# Mutations in a minibinder against a Mesorhizobium carrier domain-containing protein

The target is a carrier domain-containing protein from Mesorhizobium sp.

Target sequence: MGGMKLIREVYTGVDWPLLDSFGEHRPSRLMQDQVTEAIYAAIEEVNLQLPHEQRLEKSLQTRFFGPDGSGLDSLGLVNLIVLVEQKVEEHAGKSISLVNDEVMSLSDSPFESVAKLSNFITSQLQS

Starting binder sequence: SESEAREEEILFLLYLAYQFINTDDIEGKRAIRERLREYIKTNDTPEARTVYDFMREKIERASQ

Predicted starting complex, target first:
Amino acid sequence: MGGMKLIREVYTGVDWPLLDSFGEHRPSRLMQDQVTEAIYAAIEEVNLQLPHEQRLEKSLQTRFFGPDGSGLDSLGLVNLIVLVEQKVEEHAGKSISLVNDEVMSLSDSPFESVAKLSNFITSQLQS
Amino acid sequence: SESEAREEEILFLLYLAYQFINTDDIEGKRAIRERLREYIKTNDTPEARTVYDFMREKIERASQ
Repeated sequence: MGGMKLIREVYTGVDWPLLDSFGEHRPSRLMQDQVTEAIYAAIEEVNLQLPHEQRLEKSLQTRFFGPDGSGLDSLGLVNLIVLVEQKVEEHAGKSISLVNDEVMSLSDSPFESVAKLSNFITSQLQS
Repeated sequence: SESEAREEEILFLLYLAYQFINTDDIEGKRAIRERLREYIKTNDTPEARTVYDFMREKIERASQ
């Protein structure tokens, strides 16, 4: 019954150091996977507060809001983002702020989907 | 388009609500709520009113 834990332990193959040739951190595929898992953890907590038919799927293709009114409203979205910030801080050991004037001016909002948010956070951790 | 306007509203309200939550000063929170009240005068939607009611309730509890 601990098969998921054993699978994780076996899968922990050697990973590259997170430093580039100049001694600076760079994102790896493993780091991006960890960011995605943090987003999934936040989705699980949000889903506990949602009716079953409104729950978000844990998938890279999951959209947080849609043009047809599907998904989260603005308060649900801010709740998700705060939870994501908390989960990422727990994992990365440093605080991030995902909402600011610069982000809100982007033509391609990172808050539209899991994949976009994961990419955005991973790049923020790199800087 | 109507779908673009709705997505822009969701993101605008997200920004205001996020600023509100992260503003510790009660007068700062009141200023953000009043900014939303001005928005509602010309954009009176159920979504905007929901965020406004959230802000009003939080300010009321903080002032007691």

All structures and binding outcomes described here come from computation, and none has been measured.

## Y18N

Replacing Y18 in the binder's first helix with asparagine makes predicted affinity much lower than that of the starting design, our first incumbent. The tyrosine lies against target V78, I81, E85 and V99 and hydrogen-bonds to E85 and S97. Asparagine is probably too short and polar for this patch, though the variant cannot be placed reliably enough to read its contacts.

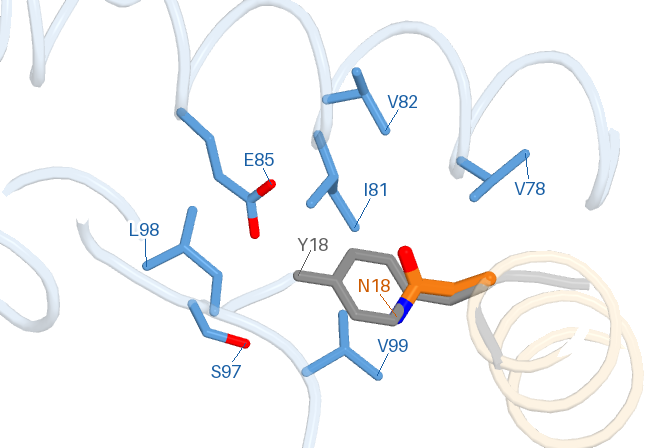
Y18N overlaid on the incumbent's pose, with the old side chain gray, the new one orange and target residues, including V78, E85 and V99, blue. Dashes in these pictures mark polar contacts in a single prediction; only those that persist from model to model count as bonds in the text.

## Y18D

With aspartate at the same position, predicted affinity is again much lower. No dependable binding mode emerges, but a carboxylate here would presumably be costly to bury among aliphatic side chains and could repel target E85.

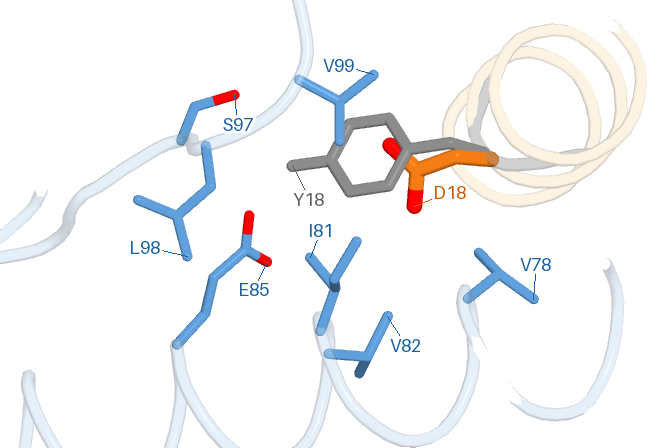
Y18D superimposed on the incumbent's pose, near target I81, E85 and V99.

## Y15F

Removing the hydroxyl from binder Y15, a turn earlier, leaves predicted affinity about the same. Phenylalanine stays against target N100, D101 and M104 but gives up V99 and the hydrogen bond to D101. That bond apparently adds little on balance. The incumbent keeps its tyrosine.

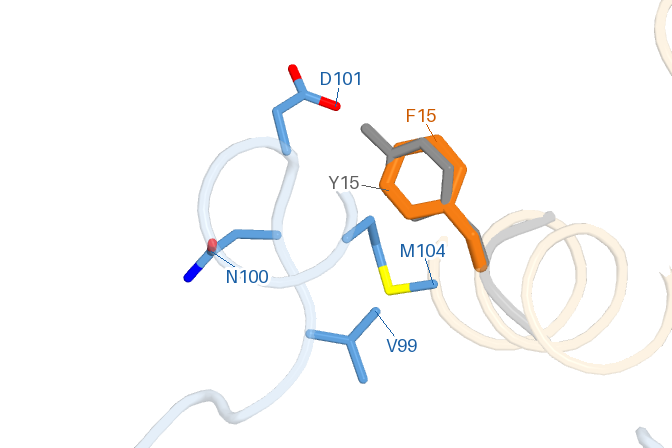
Y15F beside target V99, N100, D101 and M104.

## L11F

The first-helix mutation L11F lowers predicted affinity. Phenylalanine meets the same target residues as leucine: F65, M104, S109 and F111. Binder L13 and Y15 gain contacts, but I10 loses target F65, so the larger ring may disturb the neighboring fit.

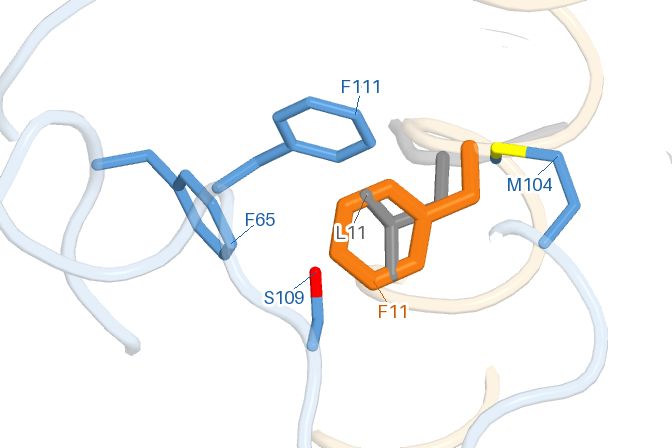
L11F among target F65, M104, S109 and F111.

## E7I

Predicted affinity is lower with isoleucine in place of E7, early in the binder's first helix. The mutation removes a negative charge near target E112 and preserves packing with F65 and P67. However, binder S3, R6 and L11 lose touch with target P67, G69 and F111, respectively, which may outweigh any electrostatic relief.

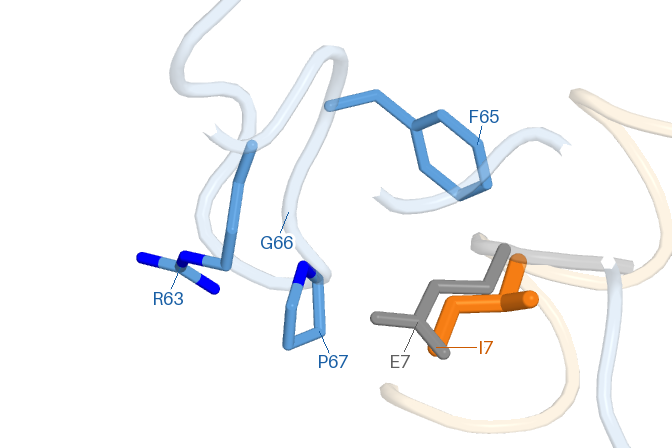
E7I with target R63, F65, G66 and P67.

## A17M

Lengthening A17 in the binder's first helix to methionine gives much lower predicted affinity. Alanine only grazes target L75 and V78, whereas methionine presses against both, and binder L13 and E47 pick up contacts with target S74. These gains do not explain the result; there may be too little room for a long side chain.

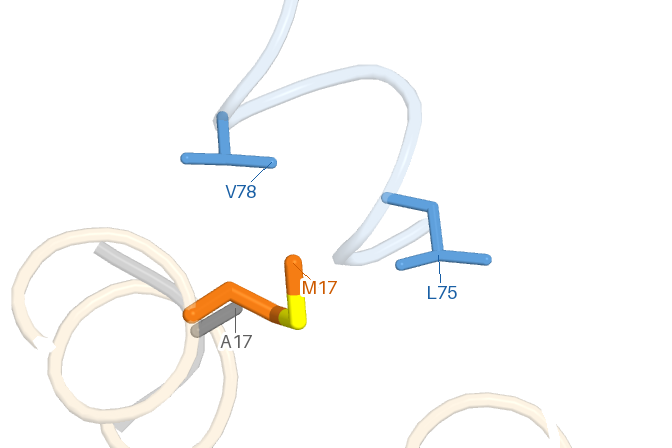
A17M facing target L75 and V78.

## L13N

Asparagine at binder position 13, midway along the first helix, lowers predicted affinity. Both side chains merely brush target S74. Elsewhere, binder E47 engages target D73 and S74, while binder R6 and L11 lose target G69 and F65, respectively. The cost may be indirect, since asparagine supports a helix less well than leucine.

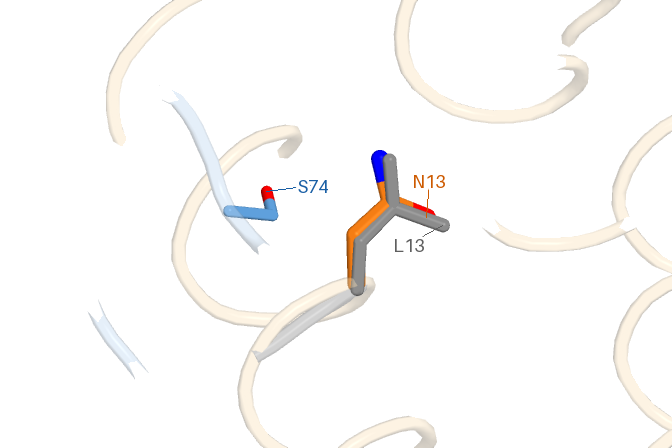
L13N next to target S74.

## Y18L

The Y18L variant has lower predicted affinity. Leucine retains target V78, I81 and V99 but cannot hydrogen-bond to E85 or S97, and binder L11 loses target M104. The penalty is milder than with asparagine or aspartate, suggesting that a nonpolar side chain does part of the tyrosine's job.

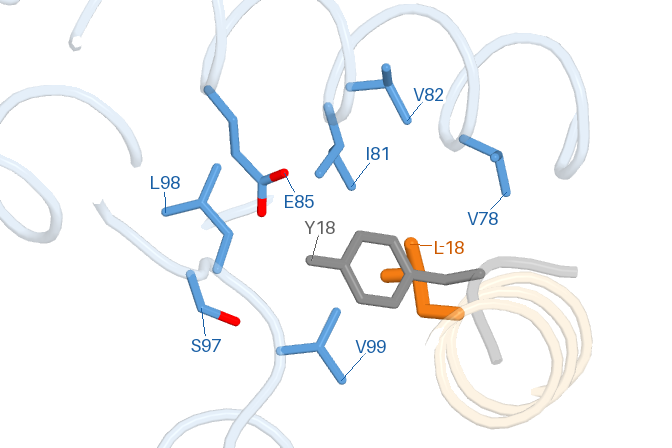
Y18L with target V78, I81, E85, S97 and V99.

## L14M

Methionine in place of L14, in the middle of the binder's first helix, gives higher predicted affinity. It keeps leucine's contacts with target L77, V78, I81 and F111 and extends to V99 and M104. Binder Y15 also gains a hydrogen bond to the backbone of target D101. A longer, unbranched chain seems to fill this hydrophobic pocket more completely, and the variant becomes the incumbent.

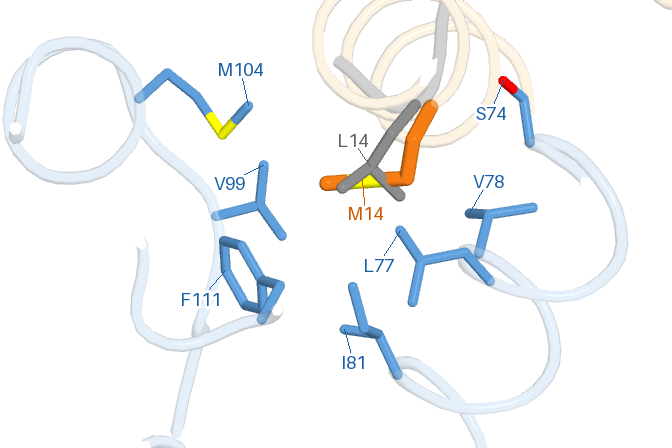
L14M among target L77, V78, I81, V99, M104 and F111.

## E47N

Predicted affinity is higher when E47N, in the binder's third helix, is added to L14M. Glutamate has no persistent contact with the target, whereas asparagine hydrogen-bonds to both the backbone and side chain of target S74. Binder T50 also replaces V51 against target L75. The short, neutral amide probably suits a site next to the target's acidic D73. The incumbent now carries both mutations.

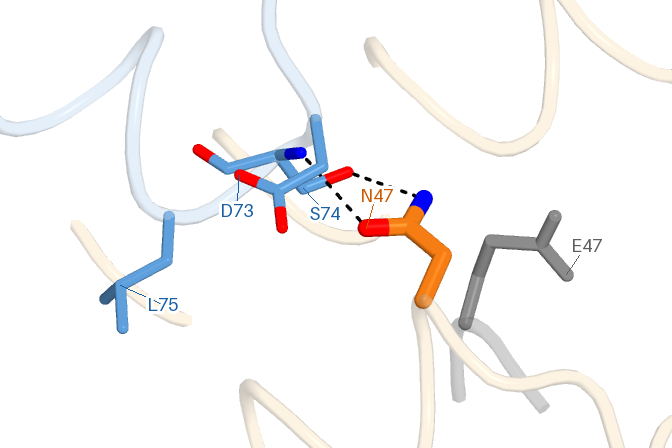
E47N beside target D73, S74 and L75.

## L13R

On this new background, L13R makes predicted affinity much lower. Arginine hydrogen-bonds to target S74, which leucine hardly reaches, and binder M14 and V51 gain contacts. Yet binder Y15 loses its packing and backbone hydrogen bond with target D101, and binder A17 leaves target V78. Accommodating arginine may shift the helix away from a better seat.

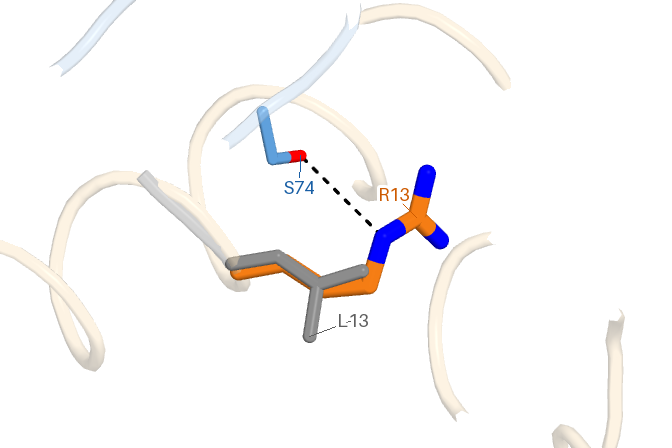
L13R near target S74.

## I10S

Serine at binder position 10, in the first helix, yields much lower predicted affinity. The backbone hydrogen bond to target S74 survives, but isoleucine's packing against target F65 disappears. Binder M14 also loses target I81, and binder R6 trades its bond to target G66 for contact with D68. Nonpolar bulk here likely helps anchor the helix.

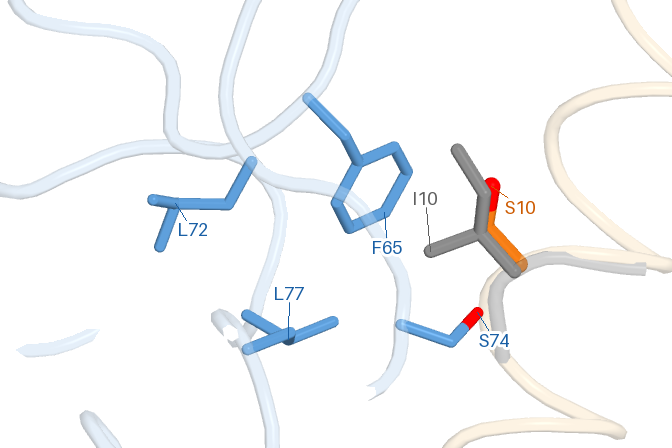
I10S with target F65, L72, S74 and L77.

## Y18L with L14M and E47N

Repeated on the current incumbent, Y18L again lowers predicted affinity. The tyrosine here also reaches target V82, while leucine holds only V78 and V99. Binder M14 loses target I81, V99 and M104 as well, which suggests that the ring helps keep the methionine seated.

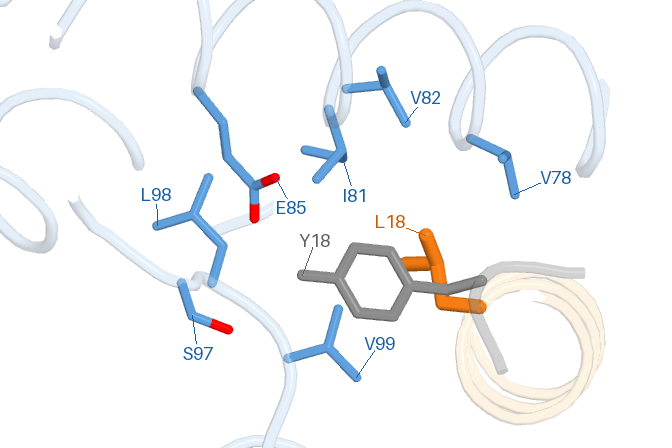
Y18L alongside target V78, I81, V82, E85 and V99.

## L11D

Predicted affinity is much lower when binder L11 becomes aspartate. A hydrogen bond to target S109 replaces packing against F65, M104 and F111. That bond is unlikely to repay the cost of stripping water from a charge in such hydrophobic surroundings.

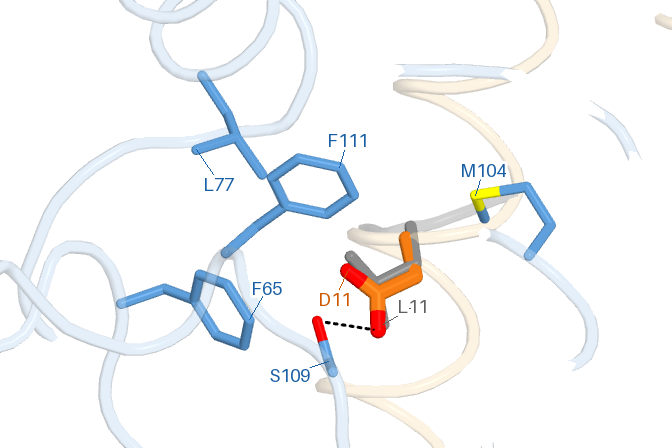
L11D among target F65, M104, S109 and F111.

## A17R

The A17R variant has much lower predicted affinity. In the incumbent, alanine rests against target V78; with arginine, the binder's placement is too uncertain to assign contacts. Taken with A17M, this points to a tight approach that leaves room for only a small residue.

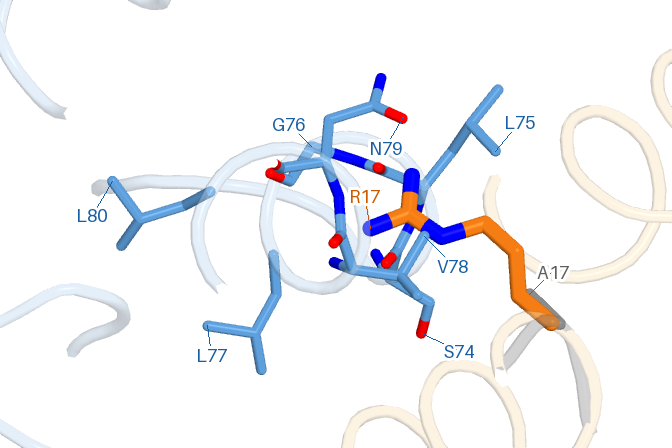
A17R laid over the incumbent's pose, near target L75, V78 and N79.

## Y18A

Trimming binder Y18 to alanine lowers predicted affinity. Of its target partners only V99 remains, while binder M14 loses target I81 and binder Y15 loses its bond to the target D101 backbone. Alanine costs less than asparagine or aspartate does on the starting design, hinting that a misplaced polar group is worse here than a gap.

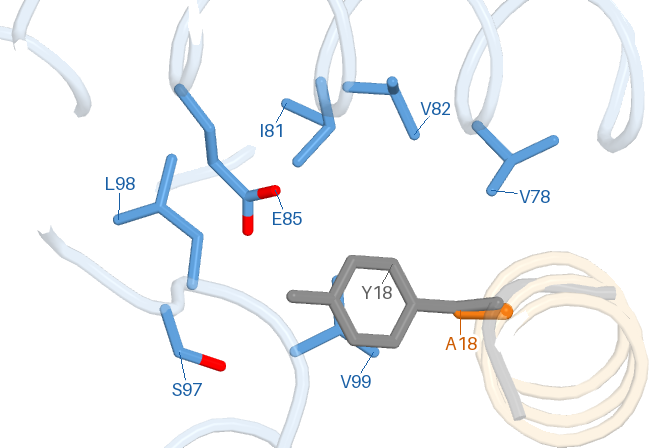
Y18A with target V78, I81, E85, S97 and V99.

## L13I

Predicted affinity is essentially unchanged by L13I. Isoleucine makes firmer contact with target S74, as does binder M14, but binder R6 loses target G66 and G69, and binder T50 loses target L75. Aliphatic character seems to matter more here than exact shape. Leucine stays.

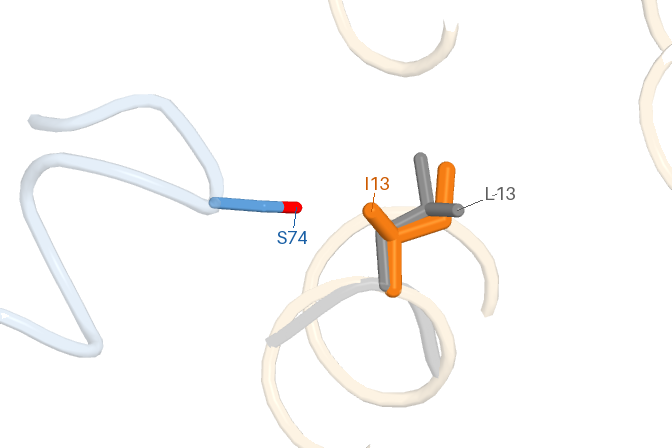
L13I beside target S74.

## Y15Q

Glutamine at binder position 15 leaves predicted affinity about level with the incumbent's. It keeps target V99 and M104 and a hydrogen bond to D101, while giving up packing with N100 and D101 and the bond to the D101 backbone. The ring appears dispensable, but the mutation is not carried forward.

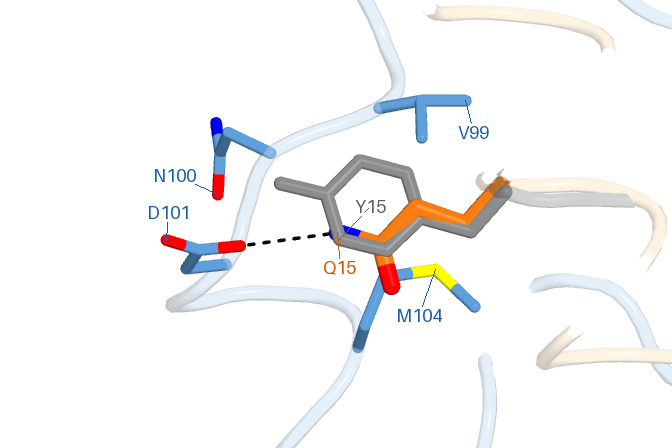
Y15Q facing target V99, N100, D101 and M104.

## E7R

Reversing the charge at binder position 7 makes little difference to predicted affinity. Arginine stays against target F65, replaces the like-charge pairing with E112 by a salt bridge, and hydrogen-bonds to the S107 backbone. Binder R6 meanwhile loses target G66 and G69, perhaps cancelling the gain. The incumbent retains glutamate.

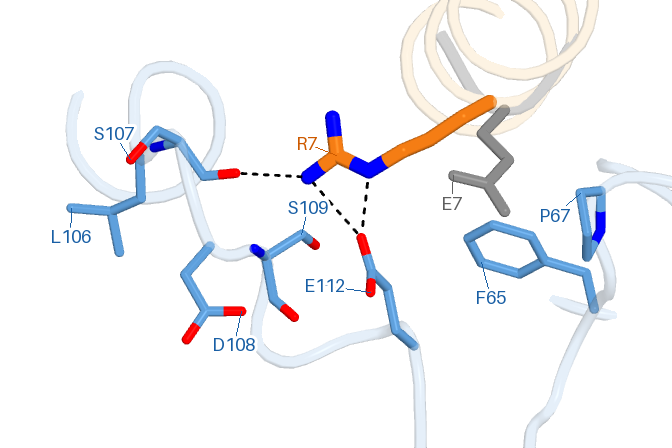
E7R with target F65, P67, S107 and E112.

## The final design: L14M and E47N

The best design overall combines L14M and E47N. Its predicted affinity is much higher than the starting design's, and its interface is modelled with confidence.

Final binder sequence: SESEAREEEILFLMYLAYQFINTDDIEGKRAIRERLREYIKTNDTPNARTVYDFMREKIERASQ

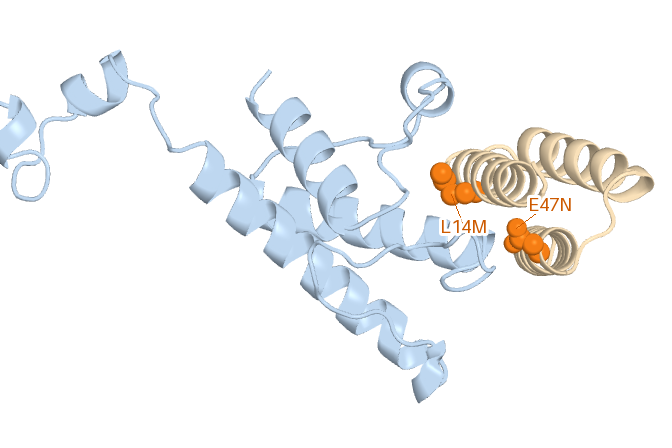
The whole final complex, with the target pale blue, the binder pale orange and the side chains introduced by L14M and E47N as orange spheres.

## What this target wants from a binder

The predictions favor a helix whose positions 10, 11, 14 and 18 cover the hydrophobic surface formed by target F65, L77, V78, I81, V99, M104 and F111. In the binder, isoleucine does much better than serine at 10, and leucine beats both an aromatic ring and an acid at 11. Methionine gives useful reach at 14. Tyrosine outperforms every replacement tried at 18, probably because it combines broad packing with hydrogen bonds to target E85 and S97. On the binder's third helix, asparagine is favored at 47, where it bonds to target S74, while binder T50 and F54 cover target L75.

Other binder positions allow some choice. Position 15 accepts tyrosine, phenylalanine or glutamine, and 13 accepts leucine or isoleucine. Position 7 tolerates glutamate or arginine better than isoleucine.

The predictions argue against long side chains at binder position 17, short polar or acidic ones at 10, 11 and 18, and asparagine or arginine at 13. They also caution against judging a mutation by its new contacts alone, since several variants gain a hydrogen bond or extra packing and still have lower predicted affinity.